Client: My target is the WH1 domain of human Homer protein homolog 1. What does the site look like?

Consultant: It is a patch of strands bearing aromatic side chains, bordered by polar loops rich in lysine and threonine.

Client: Here is the target sequence: MGEQPIFSTRAHVFQIDPNTKKNWVPTSKHAVTVSYFYDSTRNVYRIISLDGSKAIINSTITPNMTFTKTSQKFGQWADSRANTVYGLGFSSEHHLSKFAEKFQEFKEAA

And here is my starting antibody Fv: VH: QVQLVQSGAEVKKPGASVKVSCKASGYNFETSPINWMRQAPGQGLEWMGWIFQLIGEITYADKFQGRVTFTLDTSISTAYMELSRLRSDDTAVYYCARLVLLHGVLDYWGQGTLVTVSS VL: DVVMTQSPLSLPVTLGQPASISCRSSQSLLAGDGNNRLHWYLQKPGQSPQLLIYLASNRFSGVPDRFSGSGSGTDFTLKISRVEAEDVGVYYCMQGTQKPHTFGQGTKLEIK

The two are predicted to dock like this:
């Protein structure tokens, strides 16, 4: 990824425990940067987050995805290619709402 | 196994406060919100609110706003509910339950704590 | 607030016969992920509520297969194919889509 992020925020990152399919498991110990990118080679939008050198989110937005706000500060989306559900815990309702607005914007542009 | 164990029954006078504890075991306490419900004698279930410490989110149902406080002690995997300025119509069994945030479901409940408010 | 309305409120049933409980919500319980966040609980006499069915139709671990749930949107049904003595208690539906989370009034199932 040599391109600059289109939009960035900070959130705690979670994934669904693959064994229970019910429990959220933190994939970051602290808030990390979560960013939207446009992949001009494939003409798709991606959500990417790194914790150090490790990519803890690399999700291509598809028209059938939905970002769901499940609380004032928590939202989630399923990624069938990654075979997981990503969860994001934000510091405020404003940050969650802004992330959700961008998700919908880029989903519609895909 | 997931288990929620609550503190014992309490008898209080009107105007006092009560603090009910809920000790969790068998799962990662910090990653699942604890919800509080109550049930007056012979009545249905009423949601009081929830606490999700990891992301700093607390919600109180409007009816209890200003009288209820939720806190956690993560070192002992325990949640607390404190209800102040008690009235006789606060007599109820109080329950804690774990919310599976992914599904919005209360899958494991504490055994309940009877709080009796009488003069 | 989302109003949850159960019917009937009292349900006397002959042992071994089927039972059916209806739950209607004032708003759709369909979440953005395609799941209806409607859950069913049984509160046996003197006990705390226990989860039976989650997301409208999924049986919780350890729940006998004589219990089934169906419905979508605003109309949901819990069915018991053959009522047993241990099924006595009060049944509640609950919505987990919006805060405050709300419960139906309860349906008291008794053996007649």
């Amino acid at each position: 990824m040599g391109e600059q992020p289109i939009f960035s925020t900070r959130a705690h990152v979670f994934q669904i425990d693959p064994n229970t399919k019910k429990n959220w498991v933190p994939t970051s110990k602290h808030a990390v940067t979560v960013s939207y990118f446009y992949d001009s080679t494939r003409n798709v939008y991606r959500i990417i987050s790194l914790d150090g050198s490790k990519a803890i989110i690399n999700s291509t937005i598809t028209p059938n995805m939905t970002f769901t706000k499940t609380s004032q500060k928590f939202g989630q989306w399923a990624d069938s290619r990654a075979n997981t559900v990503y969860g994001l815990g934000f510091s405020s309702e404003h940050h969650l709402s802004k992330f959700a607005e961008k998700f919908q914007e880029f989903k519609e542009a895909a | 196994q997931v288990q929620l164990v609550q503190s014992g029954a309490e008898v209080k006078k009107p105007g006092a406060s009560v603090k009910v504890s809920c000790k969790a075991s068998g799962y990662n306490f910090e990653t699942s919100p604890i919800n509080w419900m109550r049930q007056a004698p012979g009545q249905g279930l009423e949601w009081m609110g929830w606490i999700f410490q990891l992301i700093g989110e607390i919600t109180y149902a409007d009816k209890f706003q200003g009288r209820v406080t939720f806190t956690l002690d993560t070192s002992i995997s325990t949640a607390y509910m404190e209800l102040s300025r008690l009235r006789s119509d606060d007599t109820a069994v109080y329950y804690c339950a774990r919310l599976v945030l992914l599904h919005g479901v209360l899958d494991y409940w504490g055994q309940g704590t009877l709080v009796t408010v009488s003069s | 607030d989302v109003v949850m309305t159960q019917s009937p409120l009292s349900l006397p049933v002959t042992l071994g016969q089927p039972a059916s409980i209806s739950c209607r919500s004032s708003q759709s319980l369909l979440a953005g992920d395609g799941n209806n966040r409607l859950h069913w609980y049984l509160q046996k006499p003197g006990q705390s509520p226990q989860l039976l069915i989650y997301l409208a139709s999924n049986r919780f671990s350890g729940v006998p297969d004589r219990f089934s749930g169906s419905g979508s949107g605003t109309d949901f049904t819990l069915k018991i194919s053959r009522v047993e003595a241990e099924d006595v208690g009060v049944y509640y539906c609950m919505q987990g889509t919006q805060k405050p989370h709300t419960f139906g009034q309860g349906t008291k199932l008794e053996i007649k």

Consultant: Numbering runs sequentially along each chain, with antibody residues marked heavy or light. Every complex here is a computed model, so structures and outcomes alike are predictions, not measurements. Each mutant is compared with the template, the best design so far.

Client: What happens with heavy Phe52Ile + Arg98Ser?

Consultant: It ranks far lower. In the template, heavy Phe52 grazes target Phe74, and heavy Arg98 grazes target Asn23. The mutant has no reliable pose, and those faint contacts do not reveal which change is responsible.

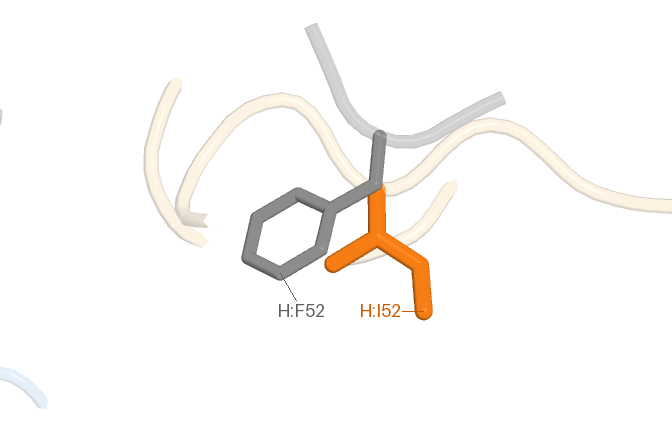
Heavy Phe52Ile, with the old binder laid onto the new pose: old side chain gray, new one orange, and no target residue (blue in other close-ups) near enough to draw. Only one of the repeated predictions is pictured each time, with dashes for its possible hydrogen bonds; the discussion ignores those that don't recur across predictions.

Client: And heavy Arg98Tyr + light Phe60Thr?

Consultant: Predicted binding is essentially unchanged, so the template stays. Both positions give up marginal contacts, with target Asn23 and Lys22 respectively. Heavy Tyr27 and Leu102 gain hydrogen bonds to target Asn23 and Gln76, while heavy Ile55 leaves target Phe74. The gains and losses may cancel.

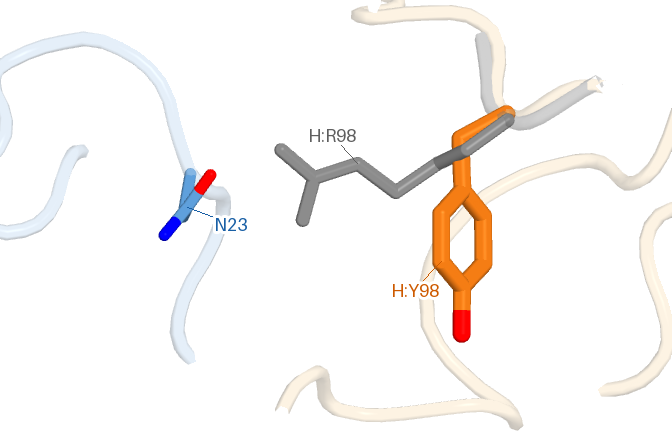
Heavy Arg98Tyr beside target Asn23.

Client: What about light Gly32Ser + Phe60Ile?

Consultant: This mutant ranks lower. Light Gly32 originally skims target Thr66 and Thr68, and light Phe60 skims target Lys22. The new complex is too uncertain to explain the drop.

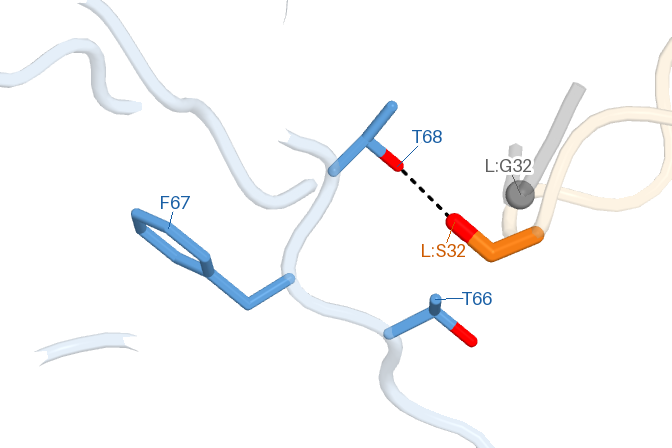
Light Gly32Ser with target Thr66, Phe67 and Thr68.

Client: How does heavy Glu57His + Thr59Gln fare?

Consultant: Predicted binding is sharply reduced. Heavy Glu57, in CDR-H2, hydrogen-bonds to target Ser71 and the backbone of Gln72 and Lys73, whereas heavy Thr59 only brushes Gln72. A carboxylate suits backbone NH groups, so its loss is a plausible cause. However, the changes come together and leave no dependable pose.

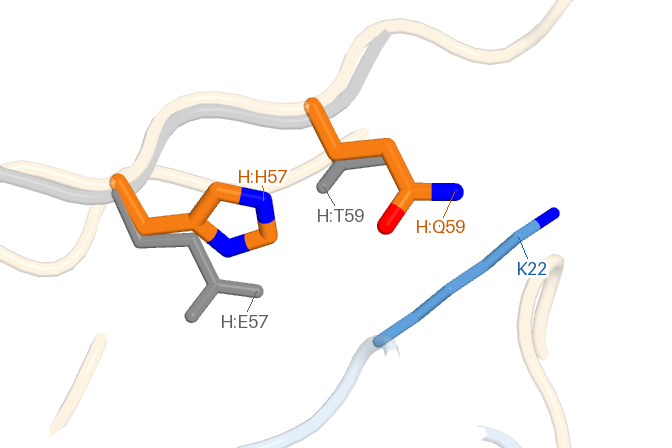
Heavy Glu57His + Thr59Gln, with the old binder laid onto the new pose and target Lys22 drawn.

Client: What does heavy Thr31Val do?

Consultant: It ranks about level. Threonine hydrogen-bonds to the backbone of target Trp24 and rests against Pro26. Valine, similar in size but lacking the hydroxyl, packs against both. Elsewhere, hydrogen bonds to target Asn23 and Gln76 appear and one to Lys73 goes. The hydroxyl seems dispensable here.

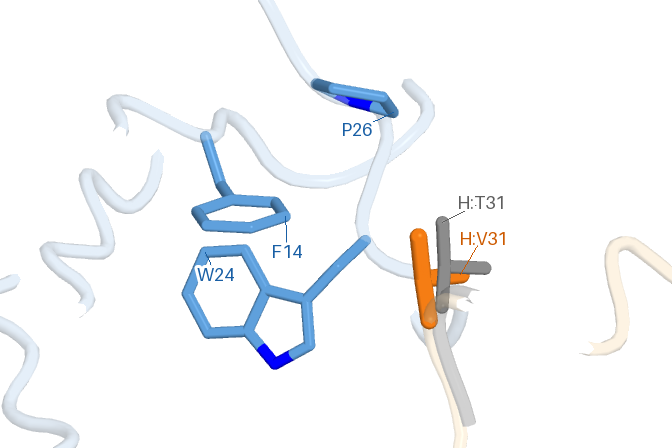
Heavy Thr31Val with target Phe14, Trp24 and Pro26.

Client: And light Asp33Asn?

Consultant: It ranks much lower. The aspartate sits at the fringe of target Thr68 and Gln76, and the mutant with the neutral amide cannot be placed confidently. Such slight contacts do not explain so large a loss.

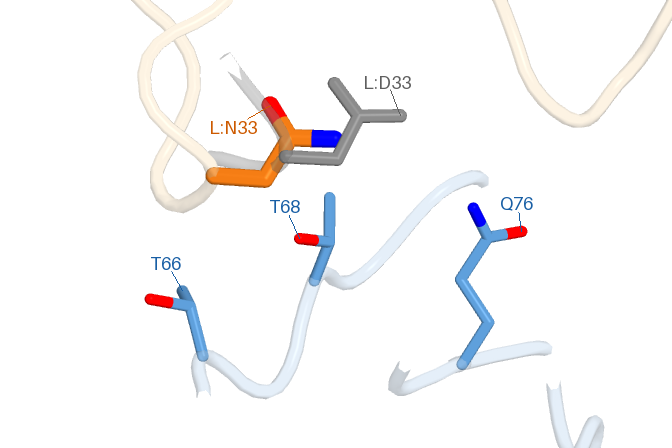
Light Asp33Asn with target Thr66, Thr68 and Gln76.

Client: What comes of heavy Thr31Trp + Leu101Val?

Consultant: The modelled interface deteriorates badly. In the template, heavy Leu101 of CDR-H3 lies against target Trp24 and Phe74, and heavy Thr31 meets Trp24 and Pro26. Valine may fall short of those rings, or tryptophan may crowd its neighbours, but the uncertain pose cannot settle this.

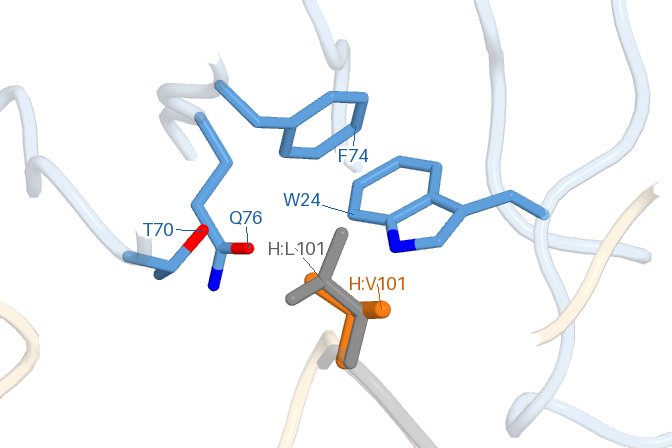
Heavy Leu101Val with target Trp24, Thr70, Phe74 and Gln76.

Client: What about heavy Leu54Tyr + light Asp33Asn?

Consultant: Predicted binding is greatly improved, and this becomes the template. Heavy Leu54 packs only against target Phe14. Tyrosine reaches His12 and Pro26 too, and hydrogen-bonds to the backbone of target Ser28. Light Asn33 stays peripheral, and heavy Arg98 now lies near the like charge of target Lys22. Since light Asp33Asn alone ranks lower, the tyrosine probably drives the gain, its broad ring covering more of this ring-rich surface.

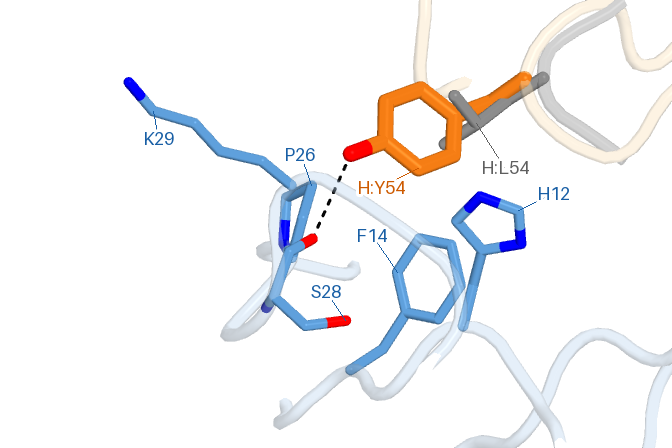
Heavy Leu54Tyr with target His12, Phe14, Pro26, Ser28 and Lys29.

Client: How does light Gly32Asn compare?

Consultant: It ranks higher and is carried forward. Where glycine only skims the target, this CDR-L1 asparagine hydrogen-bonds to target Thr68 and the backbone of Phe67. An amide plausibly suits that polar loop. Heavy Phe52 also settles against target Phe14.

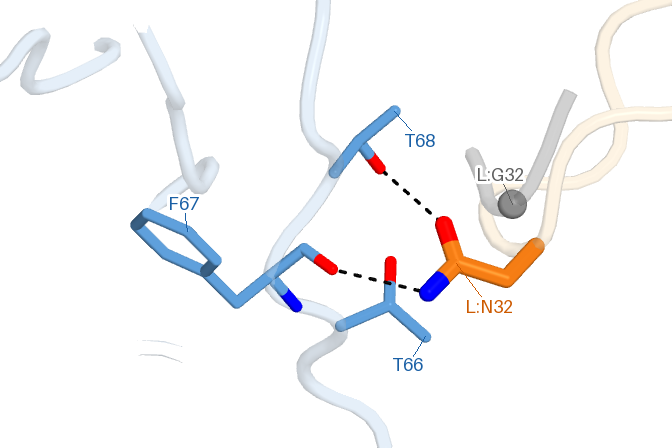
Light Gly32Asn with target Thr66, Phe67 and Thr68.

Client: And light Asn33Asp + Lys99Thr?

Consultant: Predicted binding is improved, and both changes enter the template. The restored aspartate, like the asparagine, only brushes target Thr66, Thr68 and Gln76. Light position 99 trades faint contact with target Thr70 and Ser71 for faint contact with Gln72. These contacts explain little, though both changes make the binder more negative, which might suit a lysine-rich site.

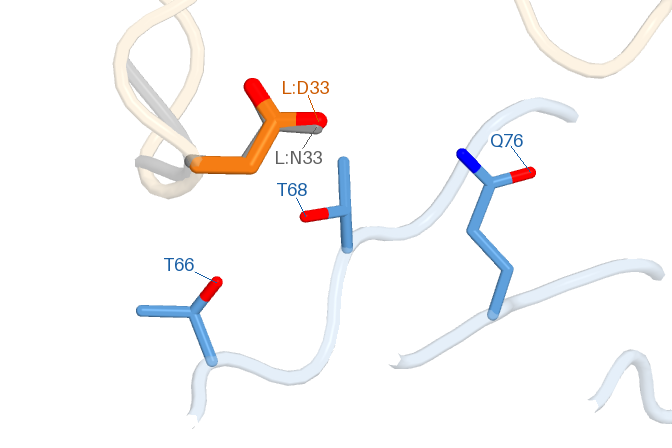
Light Asn33Asp with target Thr66, Thr68 and Gln76.

Client: What does light Asn32Ser do?

Consultant: This mutant ranks lower, so asparagine stays. Serine keeps the hydrogen bonds to target Phe67 and Thr68, so those bonds alone cannot account for asparagine's advantage. Elsewhere, heavy Phe52 leaves target Phe14, and heavy Leu102 replaces heavy Val100 against target Lys22. That shifted packing may contribute.

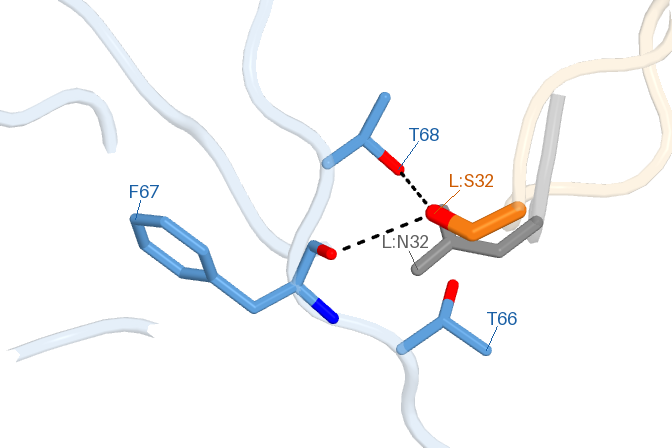
Light Asn32Ser with target Thr66, Phe67 and Thr68.

Client: How about heavy Thr31Lys + light Phe60Gln?

Consultant: Predicted binding is strongly reduced. The template's heavy Thr31 sits against target Trp24 and Pro26, and light Phe60 grazes target Lys22. The mutant finds no convincing placement. A long, positive side chain may fit poorly at heavy position 31, but neither change is isolated.

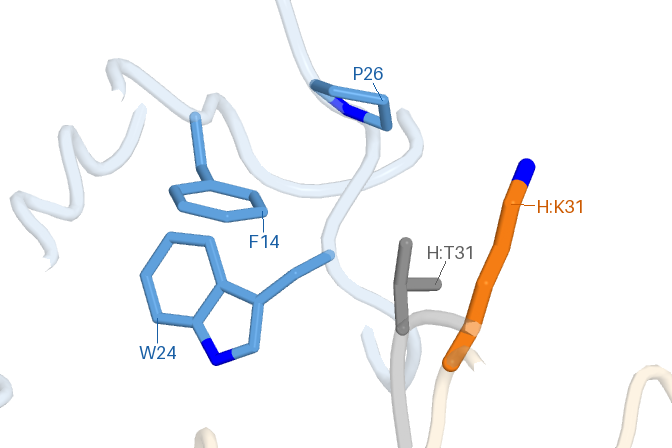
Heavy Thr31Lys with target Phe14, Trp24 and Pro26.

Client: And heavy Gly104Val + light Phe60Glu?

Consultant: The modelled interface improves, making this the template. Heavy Gly104 has no lasting contact, whereas valine supplies a small nonpolar surface against target Thr70. Light Arg37 now also meets Thr70 and hydrogen-bonds to the backbone of target Lys69, while light Asp33 rests on target Thr68. Light Glu60 still only grazes target Lys22, though their opposite charges may attract. Either change could be responsible.

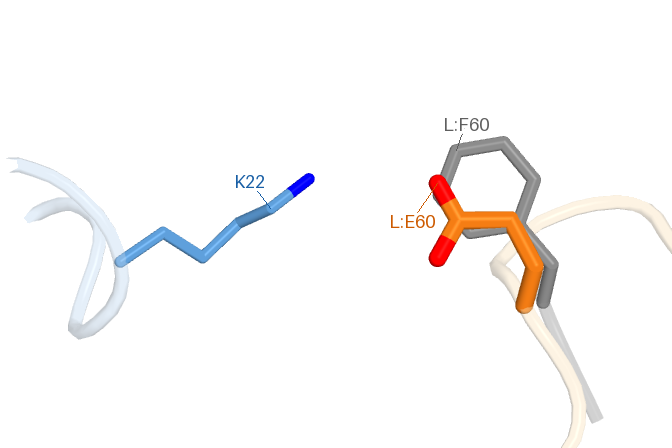
Light Phe60Glu beside target Lys22.

Client: What happens with heavy Thr31Met?

Consultant: The ranking hardly moves, and the template keeps threonine. Methionine gives up the hydrogen bond to target Trp24, keeps Pro26 and reaches Phe14. Meanwhile heavy Phe52 loses target Phe14 and Phe74, and heavy Tyr54 exchanges packing against target Pro26 for a hydrogen bond to the Lys29 backbone. Contact seems merely redistributed.

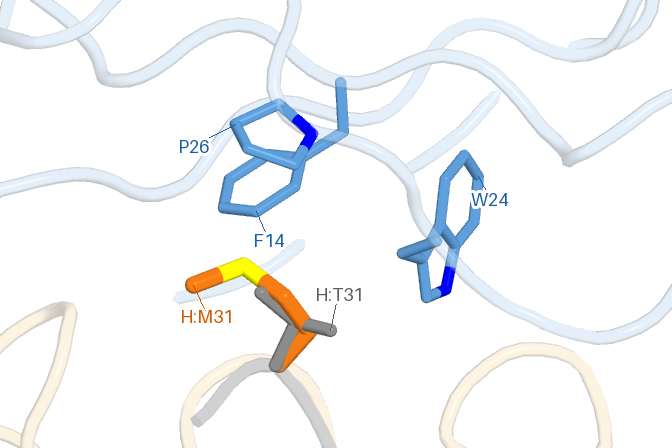
Heavy Thr31Met with target Phe14, Trp24 and Pro26.

Client: What about heavy Phe29Ile + light Asp33Asn?

Consultant: Predicted binding is about the same, so neither change is kept. Heavy position 29 makes no persistent target contact with either residue, and light Asn33 rests on target Thr68 as aspartate does. Hydrogen bonds to target Lys29 and Asn23 appear, while the one to Trp24 goes.

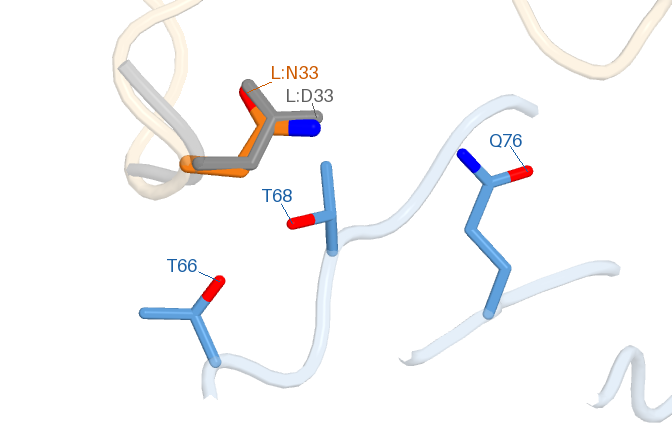
Light Asp33Asn beside target Thr66, Thr68 and Gln76.

Client: And heavy Ile34Val + light Asp33Asn?

Consultant: It ranks level with the template, which stays. Neither residue at heavy position 34 engages the target steadily, and light Asn33 again packs against target Thr68. The cost of losing this aspartate apparently depends on the rest of the design.

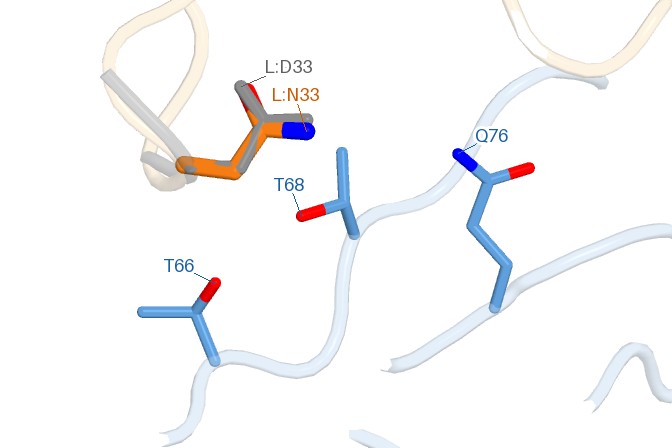
Light Asp33Asn near target Thr66, Thr68 and Gln76.

Client: How does heavy Arg98Leu + Val100Trp fare?

Consultant: The modelled interface deteriorates. Leucine removes the like charge near target Lys22 but makes no stable contact, and tryptophan packs against Lys22 just as valine does. Heavy Tyr27 and Thr31 gain hydrogen bonds to target Asn23, but heavy Thr31 loses its bond to Trp24 and its contact with Pro26, and light Asp33 leaves target Thr68. The larger ring may displace nearby loops, although the arginine's loss could also matter.

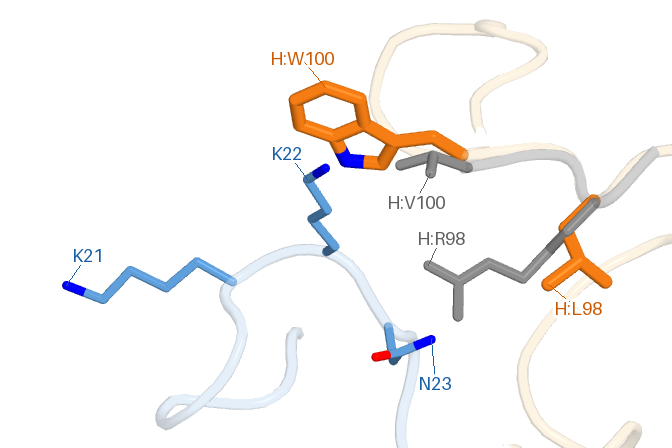
Heavy Arg98Leu + Val100Trp with target Lys21, Lys22 and Asn23.

Client: What does light Asn32Thr + Thr99Asn do?

Consultant: Predicted binding is effectively unchanged, and the template stands. Light Thr32 preserves the hydrogen bonds to target Phe67 and Thr68, and light position 99 still just brushes target Gln72. Added hydrogen bonds, from heavy Thr59 to target Gln72 and from the light Asp33 backbone to target Thr68, bring no clear benefit.

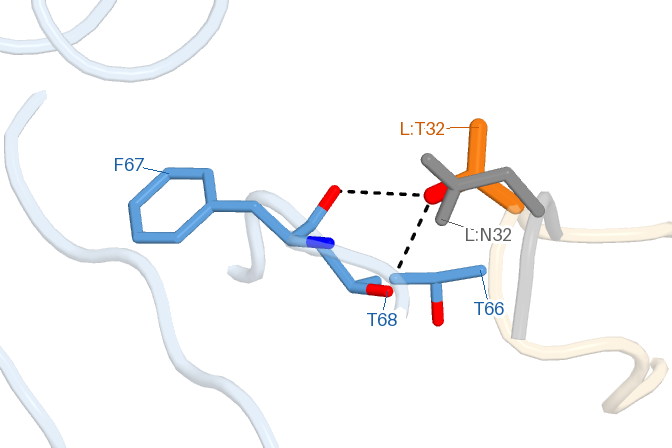
Light Asn32Thr with target Thr66, Phe67 and Thr68.

Client: Which design is best overall?

Consultant: The one carrying heavy Leu54Tyr + Gly104Val and light Gly32Asn + Phe60Glu + Lys99Thr. It ranks far higher than the start and has a confidently modelled interface. Its sequence is: VH: QVQLVQSGAEVKKPGASVKVSCKASGYNFETSPINWMRQAPGQGLEWMGWIFQYIGEITYADKFQGRVTFTLDTSISTAYMELSRLRSDDTAVYYCARLVLLHVVLDYWGQGTLVTVSS VL: DVVMTQSPLSLPVTLGQPASISCRSSQSLLANDGNNRLHWYLQKPGQSPQLLIYLASNRESGVPDRFSGSGSGTDFTLKISRVEAEDVGVYYCMQGTQTPHTFGQGTKLEIK

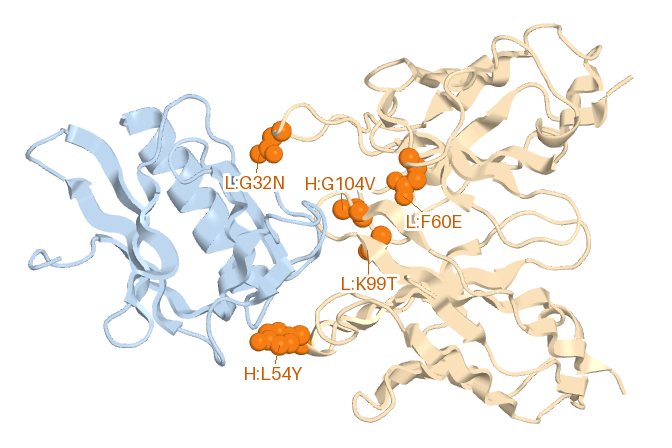
The whole final complex, target pale blue and binder pale orange, with side chains that differ from the start as orange spheres.

Client: So what does this target want from a binder?

Consultant: The predictions favor a hydrophobic centre supplied by the heavy chain. Heavy Phe52, Tyr54 and Ile55 together cover target His12, Phe14, Pro26 and Phe74, with tyrosine preferred to leucine at heavy position 54. Heavy Leu101, Leu102 and Val104 lay aliphatic side chains over target Ile16, Trp24, Thr70 and Phe74.

Around that centre, they favor polar partners for the loops: heavy Glu57 for target Ser71 through Lys73, and light Asn32, Asp33 and Arg37 for target Phe67 through Thr70. Heavy Asp107 forms a salt bridge with target Lys22. Heavy position 31 accepts threonine, valine or methionine.

They disfavor serine at light position 32, and asparagine at light position 33 is risky. Tryptophan or lysine at heavy position 31, tryptophan at heavy position 100, and replacing heavy Phe52, Glu57 or Leu101 also look best avoided, though that evidence comes only from paired changes.